The surface this nanobody covers on its target, a DUF3781 domain-containing protein from Chryseobacterium, has three parts: a largely hydrophobic helical patch, a loop carrying a proline and a glutamate, and an exposed strand edge. Every structure described here, and every gain, loss or neutral effect, is a computational estimate rather than a measurement.

Target: MKKNSNTSPELIALTGKTKKEIISILGNKYSENPEGSMIYATRIFFTTKKMFIIFNDHDIVEIVYTE

Starting nanobody: QVQLVESGGGMVQPGGSLRLSCAASGFTGKGLLESWVRRAPGKGPEWVSTIIRIDGATYYADSVKGRFTISRDNAKNTLYLQMNSLKPEDTALYYCARLDRDDDEAELVYYWGQGTQVTVSS

Predicted structure:
């Protein structure tokens, strides 16, 4: 796991999972961008952020970050 | 209303053991993903370990594998971190973090405790 590809270190546990597994863990209330990434609205304290889940060419989660 | 309270920190000699607890109260369900994160003096947050609620799978940072064990007691709604073979490098403020989904909202919500101090020194 590469450190510089992860902006929310506690989310590293989601790497290596399939889309179906992510839905099982986080639920089905997400949106998708044109590249096929999953996007979850996320609230931390008083700030609303987005959690991006990015898949590699084998449909396995490669990067999870929030912005 | 909702609260995460860490406990079990303290001072211990190198090679010692401690068990941290994180009691969750006021939550209507169980967390989706629960983690321990630590912050050493002068450093940013470092992920330590995560447990996933739906399947119980556990994950660990390389620096703690084989020494730390994350677990939870669903009846007590309490997350644990068993820390063995402690090193001075493990000295940090340890936080529990919990990711939930509100039933009435489309948002994931992060919650953090205030932390419990672990100091490993001779």

Numbering is sequential along each chain and follows no antibody scheme. The binder's CDR1 and CDR2 lie against the helices, its framework Trp47 meets the loop, and CDR3 pairs with the strand at target Ala41 and Arg43. Each variant is compared with the reference, the best design so far, which is initially the starting nanobody.

The replacement p.Thr50Arg alters a CDR2 threonine that rests on target Ala13. In silico, it should sharply lower affinity, and the reference stays. The variant cannot be placed on the target with confidence, so its contacts are unknown. A long, charged side chain probably does not fit where threonine meets the helix.

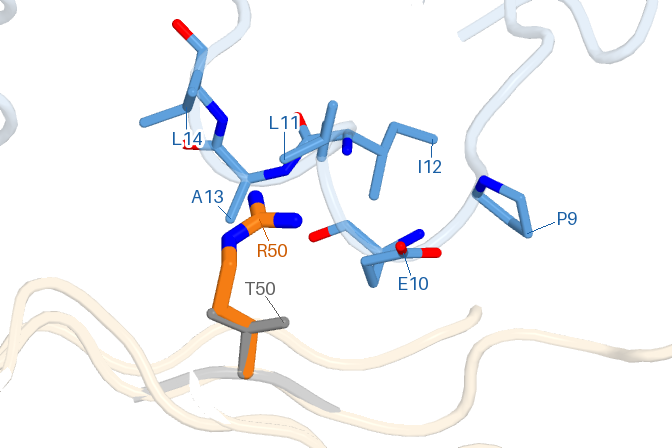
The p.Thr50Arg variant is laid onto the earlier pose beside target Pro9 to Leu14, with the old side chain gray, the new one orange and target residues blue. Each close-up shows one of several predicted models, with close polar atoms joined by dashes; the text follows the consensus of the predictions, so the two can differ.

Also in CDR2, p.Tyr59Trp exchanges a tyrosine that lies against target Ala13 and hydrogen-bonds to Lys17. Next to the reference, this variant is predicted to bind about equally well, and it is not kept. Tryptophan contacts both residues without the hydrogen bond, and binder Tyr110 loses its bond to target Glu10. The broader ring may make up for the missing polar contacts.

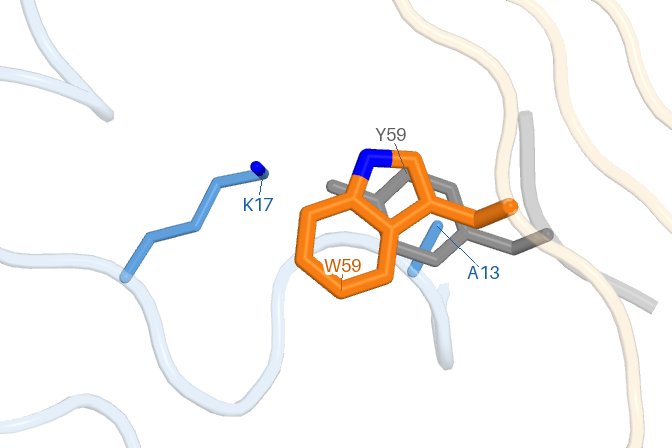
The p.Tyr59Trp replacement is shown with target Ala13 and Lys17.

The CDR2 isoleucine changed by p.Ile54Leu touches target Ile25. There is reason to expect that this makes binding neither stronger nor weaker, so Ile54 remains. Leucine contacts target Ser24 instead, apparently trading one small helix contact for another.

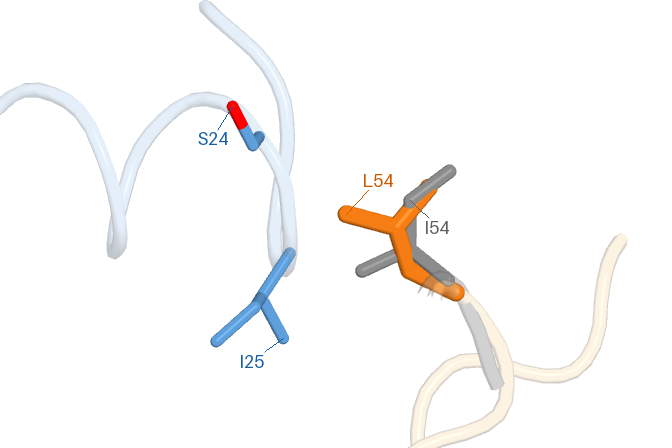
Target Ser24 and Ile25 are drawn beside p.Ile54Leu.

In CDR3, p.Arg101Gln removes an arginine that hydrogen-bonds to the backbone of target Leu26. With this replacement, the modelled association seems to hold, and the reference is unchanged. Glutamine only grazes target Leu26 and Gly27, while binder Tyr110 loses contact with target Thr42. The arginine's hydrogen bond appears to be worth little.

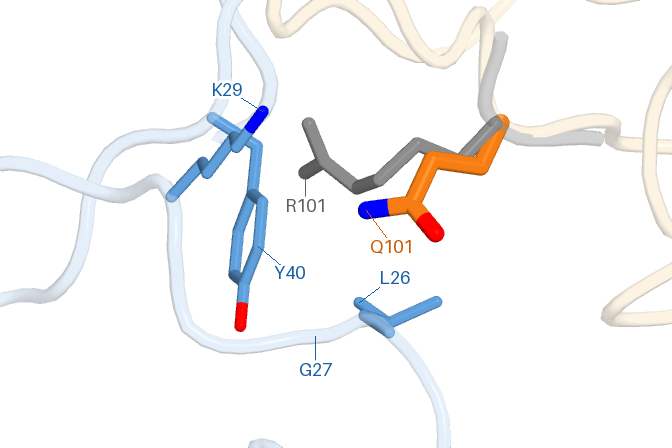
The p.Arg101Gln replacement is shown with target Leu26, Gly27, Lys29 and Tyr40.

The variant p.Arg101Leu puts a nonpolar side chain in place of the same donor to target Leu26. Once it is made, the binder is expected to grip about as tightly as the reference, which stays. Leucine finds no lasting partner on the target, though framework Pro45 gains contact with target Pro9. Binding seems to need neither charge nor contact at this position.

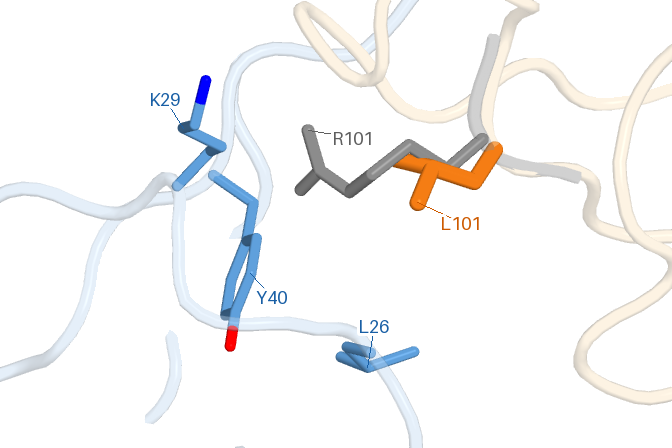
Target Leu26, Lys29 and Tyr40 are drawn around p.Arg101Leu.

With p.Ile54Met, a flexible side chain replaces the branched CDR2 residue on target Ile25. The computed verdict is an equivalent binder, and it is set aside. Methionine, like leucine, settles against target Ser24, and binder Tyr59 adds packing against target Lys17. The exact shape of the hydrophobic side chain seems unimportant here.

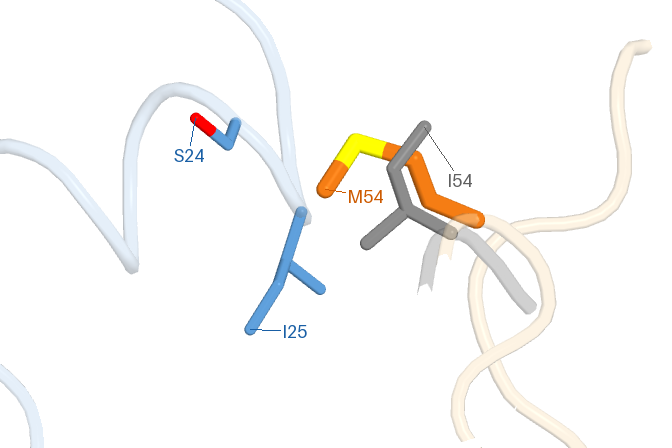
The p.Ile54Met replacement is shown with target Ser24 and Ile25.

The replacement p.Arg101Lys keeps the positive charge of the CDR3 arginine bonded to target Leu26. In silico, it should not alter affinity, and Arg101 is retained. Lysine merely brushes target Leu26 and Gly27. All three alternatives give up the backbone bond without evident cost, perhaps because water satisfies that backbone just as well.

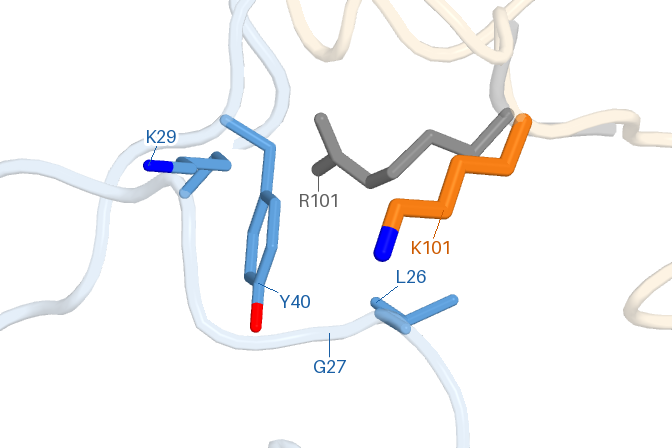
Target Leu26, Gly27, Lys29 and Tyr40 are drawn around p.Arg101Lys.

In CDR2, p.Ile52Phe changes an isoleucine whose only target contact is Ile25. Next to the reference, this variant is predicted to bind far better, and it becomes the new reference. The ring spans target Ala13, Leu14, Lys17 and Ile25. Binder Ser35 gains a hydrogen bond to the backbone of target Glu10, and framework Val37 meets target Pro9 and Glu10, although that glutamate loses its contact with binder Trp47 and its hydrogen bond to binder Tyr110. In this background, the larger side chain probably fills the helical patch more completely and adjusts how the binder sits on the loop.

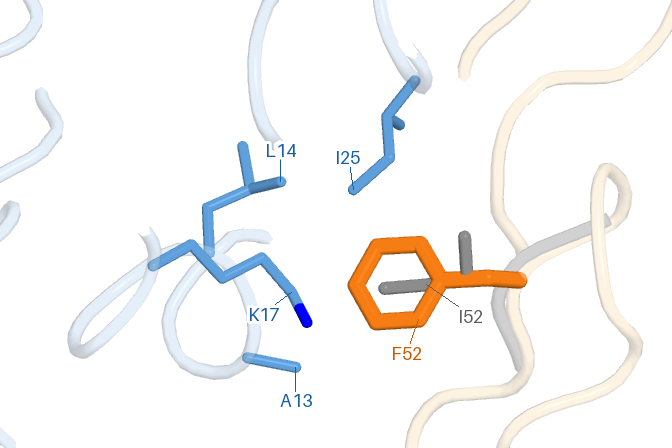
The p.Ile52Phe replacement is shown with target Ala13, Leu14, Lys17 and Ile25.

The CDR3 alanine changed by p.Ala106Glu rests against target Lys29. Binding is expected to be neither stronger nor weaker, so Ala106 stays. Glutamate forms a salt bridge with that lysine, but the cost of stripping water from both charges may cancel the attraction.

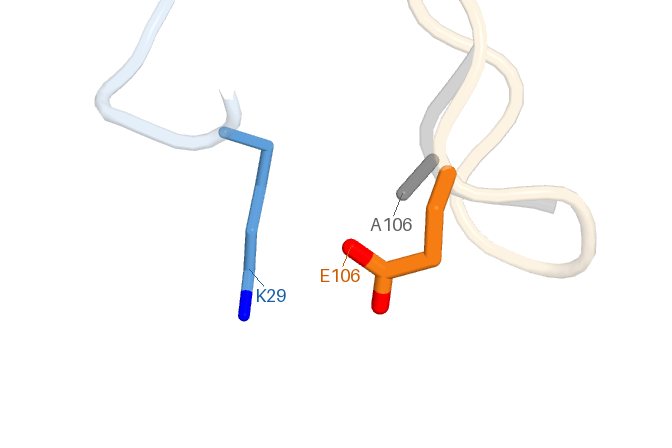
Target Lys29 is drawn beside p.Ala106Glu.

The variant p.Phe52Asp puts a short acid in place of the CDR2 ring covering target Ala13, Leu14, Lys17 and Ile25. With it, the modelled association seems to deteriorate severely, and Phe52 is retained. Aspartate hardly reaches target Ile25, which binder Leu33 now contacts, and binder Ile54 loses its contact with target Ser24. The likely cause is a charge placed against a hydrophobic patch, compounded by lost packing.

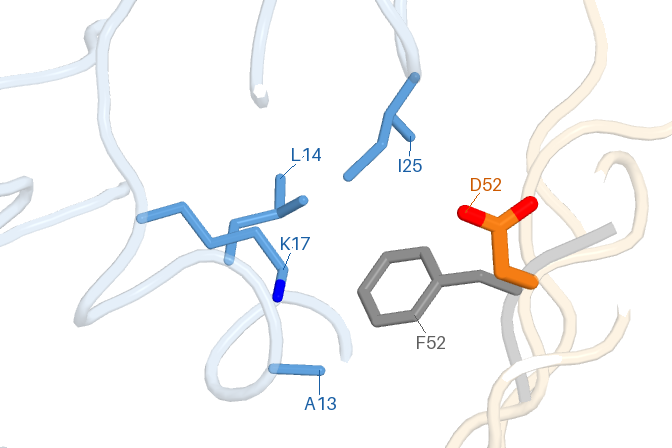
The p.Phe52Asp replacement is shown with target Ala13, Leu14, Lys17 and Ile25.

In CDR1, p.Gly29Phe adds a ring where glycine makes no consistent target contact. Once it is made, the binder is predicted to grip more tightly, and this variant becomes the reference. Phenylalanine only skims target Arg43, which does not explain the gain. Elsewhere, binder Ala97 now touches target Glu10 and binder Tyr110 regains its hydrogen bond to it, so the effect may be indirect, through the shape of CDR1.

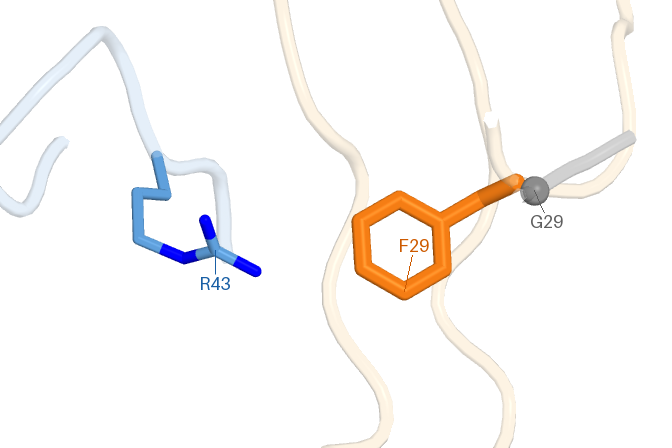
Target Arg43 is drawn beside p.Gly29Phe.

With Phe29 in the binder, p.Phe52Ile restores the starting residue where the ring touches target Ala13, Leu14, Lys17 and Ile25. The computed verdict is a greatly impaired binder, so the reference stands. Isoleucine reaches only Ile25. Target Glu10 loses its backbone bond to binder Ser35 and its contact with binder Ala97, and binder Tyr110 leaves target Met51. In this design the ring seems to support contacts well beyond its own.

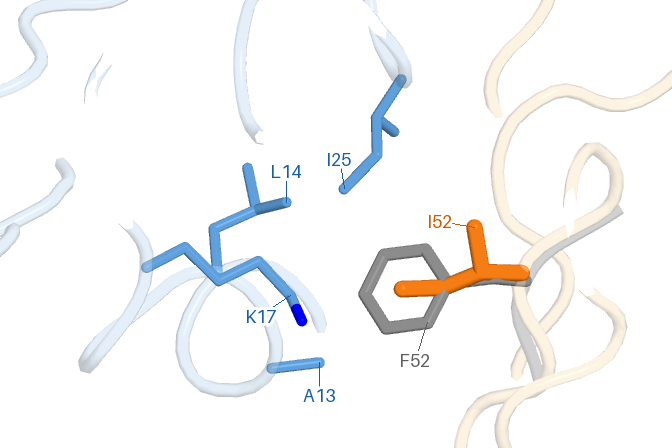
The p.Phe52Ile replacement is shown with target Ala13, Leu14, Lys17 and Ile25.

In CDR3, p.Tyr110Leu replaces a tyrosine that contacts target Glu10, Leu11, Thr42, Ile44, Met51 and Thr66, hydrogen-bonds to Glu10 and Thr66, and pairs its backbone with that of Arg43. In silico, this should raise affinity, and the variant becomes the reference. Leucine keeps only the backbone pairing and the packing against Glu10 and Ile44, while binder Glu107 adds packing against target Arg43. The shorter contact list does not account for the improvement. Possibly the smaller side chain fits between loop and strand with less strain.

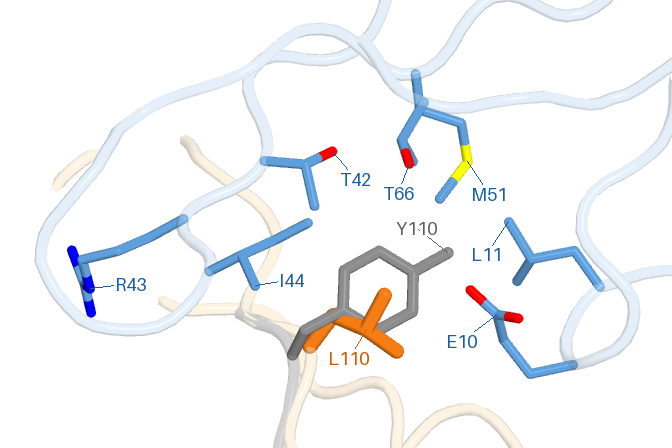
Target Glu10, Leu11, Thr42, Arg43, Ile44, Met51 and Thr66 are drawn around p.Tyr110Leu.

Nearby, p.Leu108Phe enlarges a CDR3 leucine that sits among target Leu26, Tyr40, Thr42 and Met51 and forms backbone hydrogen bonds with Ala41 and Arg43. Next to the reference, this variant is predicted to bind worse, and it is dropped. Phenylalanine keeps all those contacts, and binder Leu99 and Leu110 both reach target Leu11. However, target Leu26 loses its contact with binder Leu32 and its bond to binder Arg101, and binder Ala106 parts from target Lys29. The ring may be too bulky, pushing its neighbours off the surface.

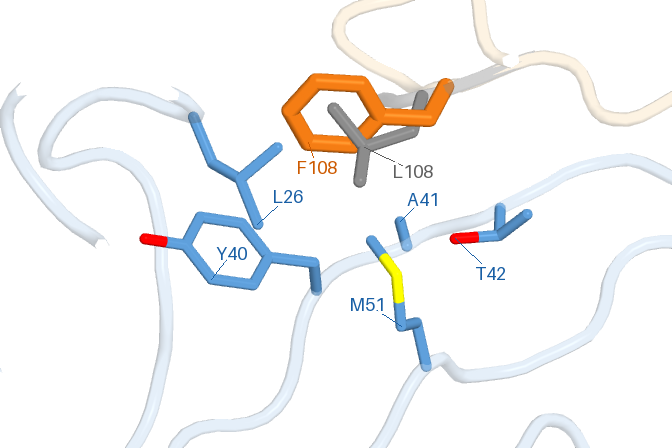
The p.Leu108Phe replacement is shown with target Leu26, Tyr40, Ala41, Thr42 and Met51.

Made in the binder that now carries Leu110, p.Phe52Ile again removes the ring from target Ala13, Leu14, Lys17 and Ile25. There is reason to expect that binding stays about the same, and Phe52 remains in the reference. Isoleucine again touches only Ile25, but this time no contacts are lost elsewhere. The ring's value appears to depend on context, and Leu110 may let the rest of the interface stay seated without it.

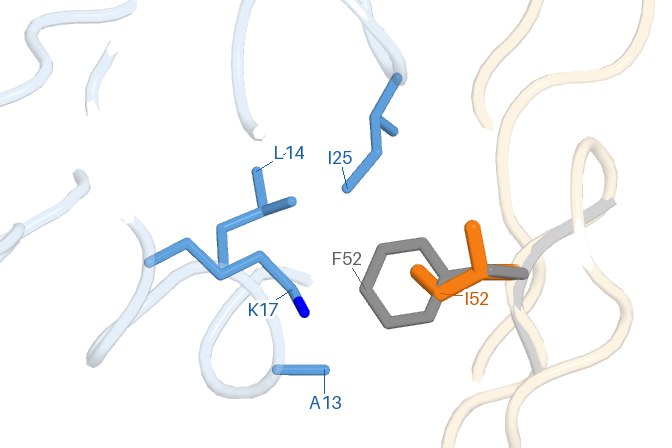
Target Ala13, Leu14, Lys17 and Ile25 are drawn around p.Phe52Ile.

In CDR1, p.Ser35Trp replaces a serine that touches target Glu10 and hydrogen-bonds to its backbone. With this replacement, the modelled association seems to deteriorate, and Ser35 is kept. Tryptophan still contacts Glu10 but lacks the bond. Binder Val37 and Trp47 lose target Pro9, and binder Tyr59 loses target Ala13, suggesting that the large ring props the surfaces apart.

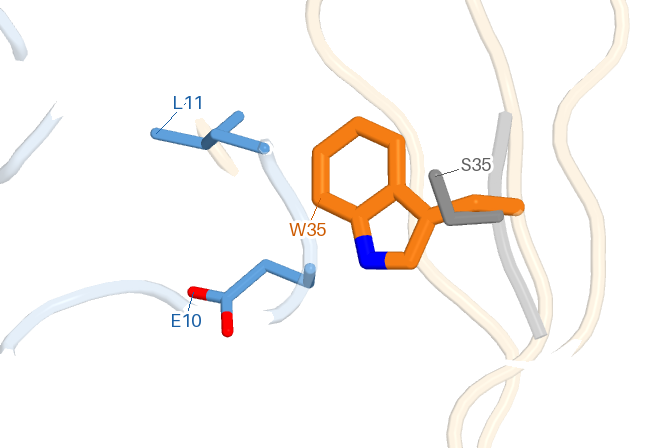
The p.Ser35Trp replacement is shown with target Glu10 and Leu11.

The best design overall is p.Gly29Phe/p.Ile52Phe/p.Tyr110Leu. It is predicted to bind far better than the starting nanobody, and its interface is modelled with confidence.

Final nanobody: QVQLVESGGGMVQPGGSLRLSCAASGFTFKGLLESWVRRAPGKGPEWVSTIFRIDGATYYADSVKGRFTISRDNAKNTLYLQMNSLKPEDTALYYCARLDRDDDEAELVLYWGQGTQVTVSS

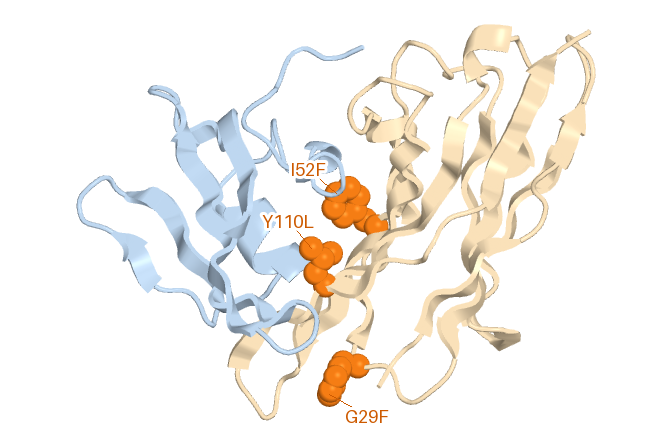
The final complex is shown with the target pale blue, the binder pale orange and the side chains of p.Gly29Phe/p.Ile52Phe/p.Tyr110Leu as orange spheres.

On the target's helical patch, the predictions favor a hydrophobic residue at binder position 52. Phenylalanine is the safest choice, since isoleucine matches it only alongside Leu110. Along the strand, they favor leucine over the aromatic residues tried at binder positions 108 and 110, with the backbone paired to target Ala41 and Arg43. That arginine also forms salt bridges with binder Asp102 and Glu107, whose contribution is untested. At target Pro9 and Glu10, they favor the binder's small, hydrogen-bonding Ser35, which appears to let the framework come close. Phenylalanine is preferred to glycine at binder position 29, despite little direct contact.

Binder positions 54, 59, 101 and 106 tolerate the replacements tried, and even an added salt bridge brings no predicted gain. The changes to avoid in the binder are an acid at 52, arginine at 50, and a bulky ring at 35 or 108.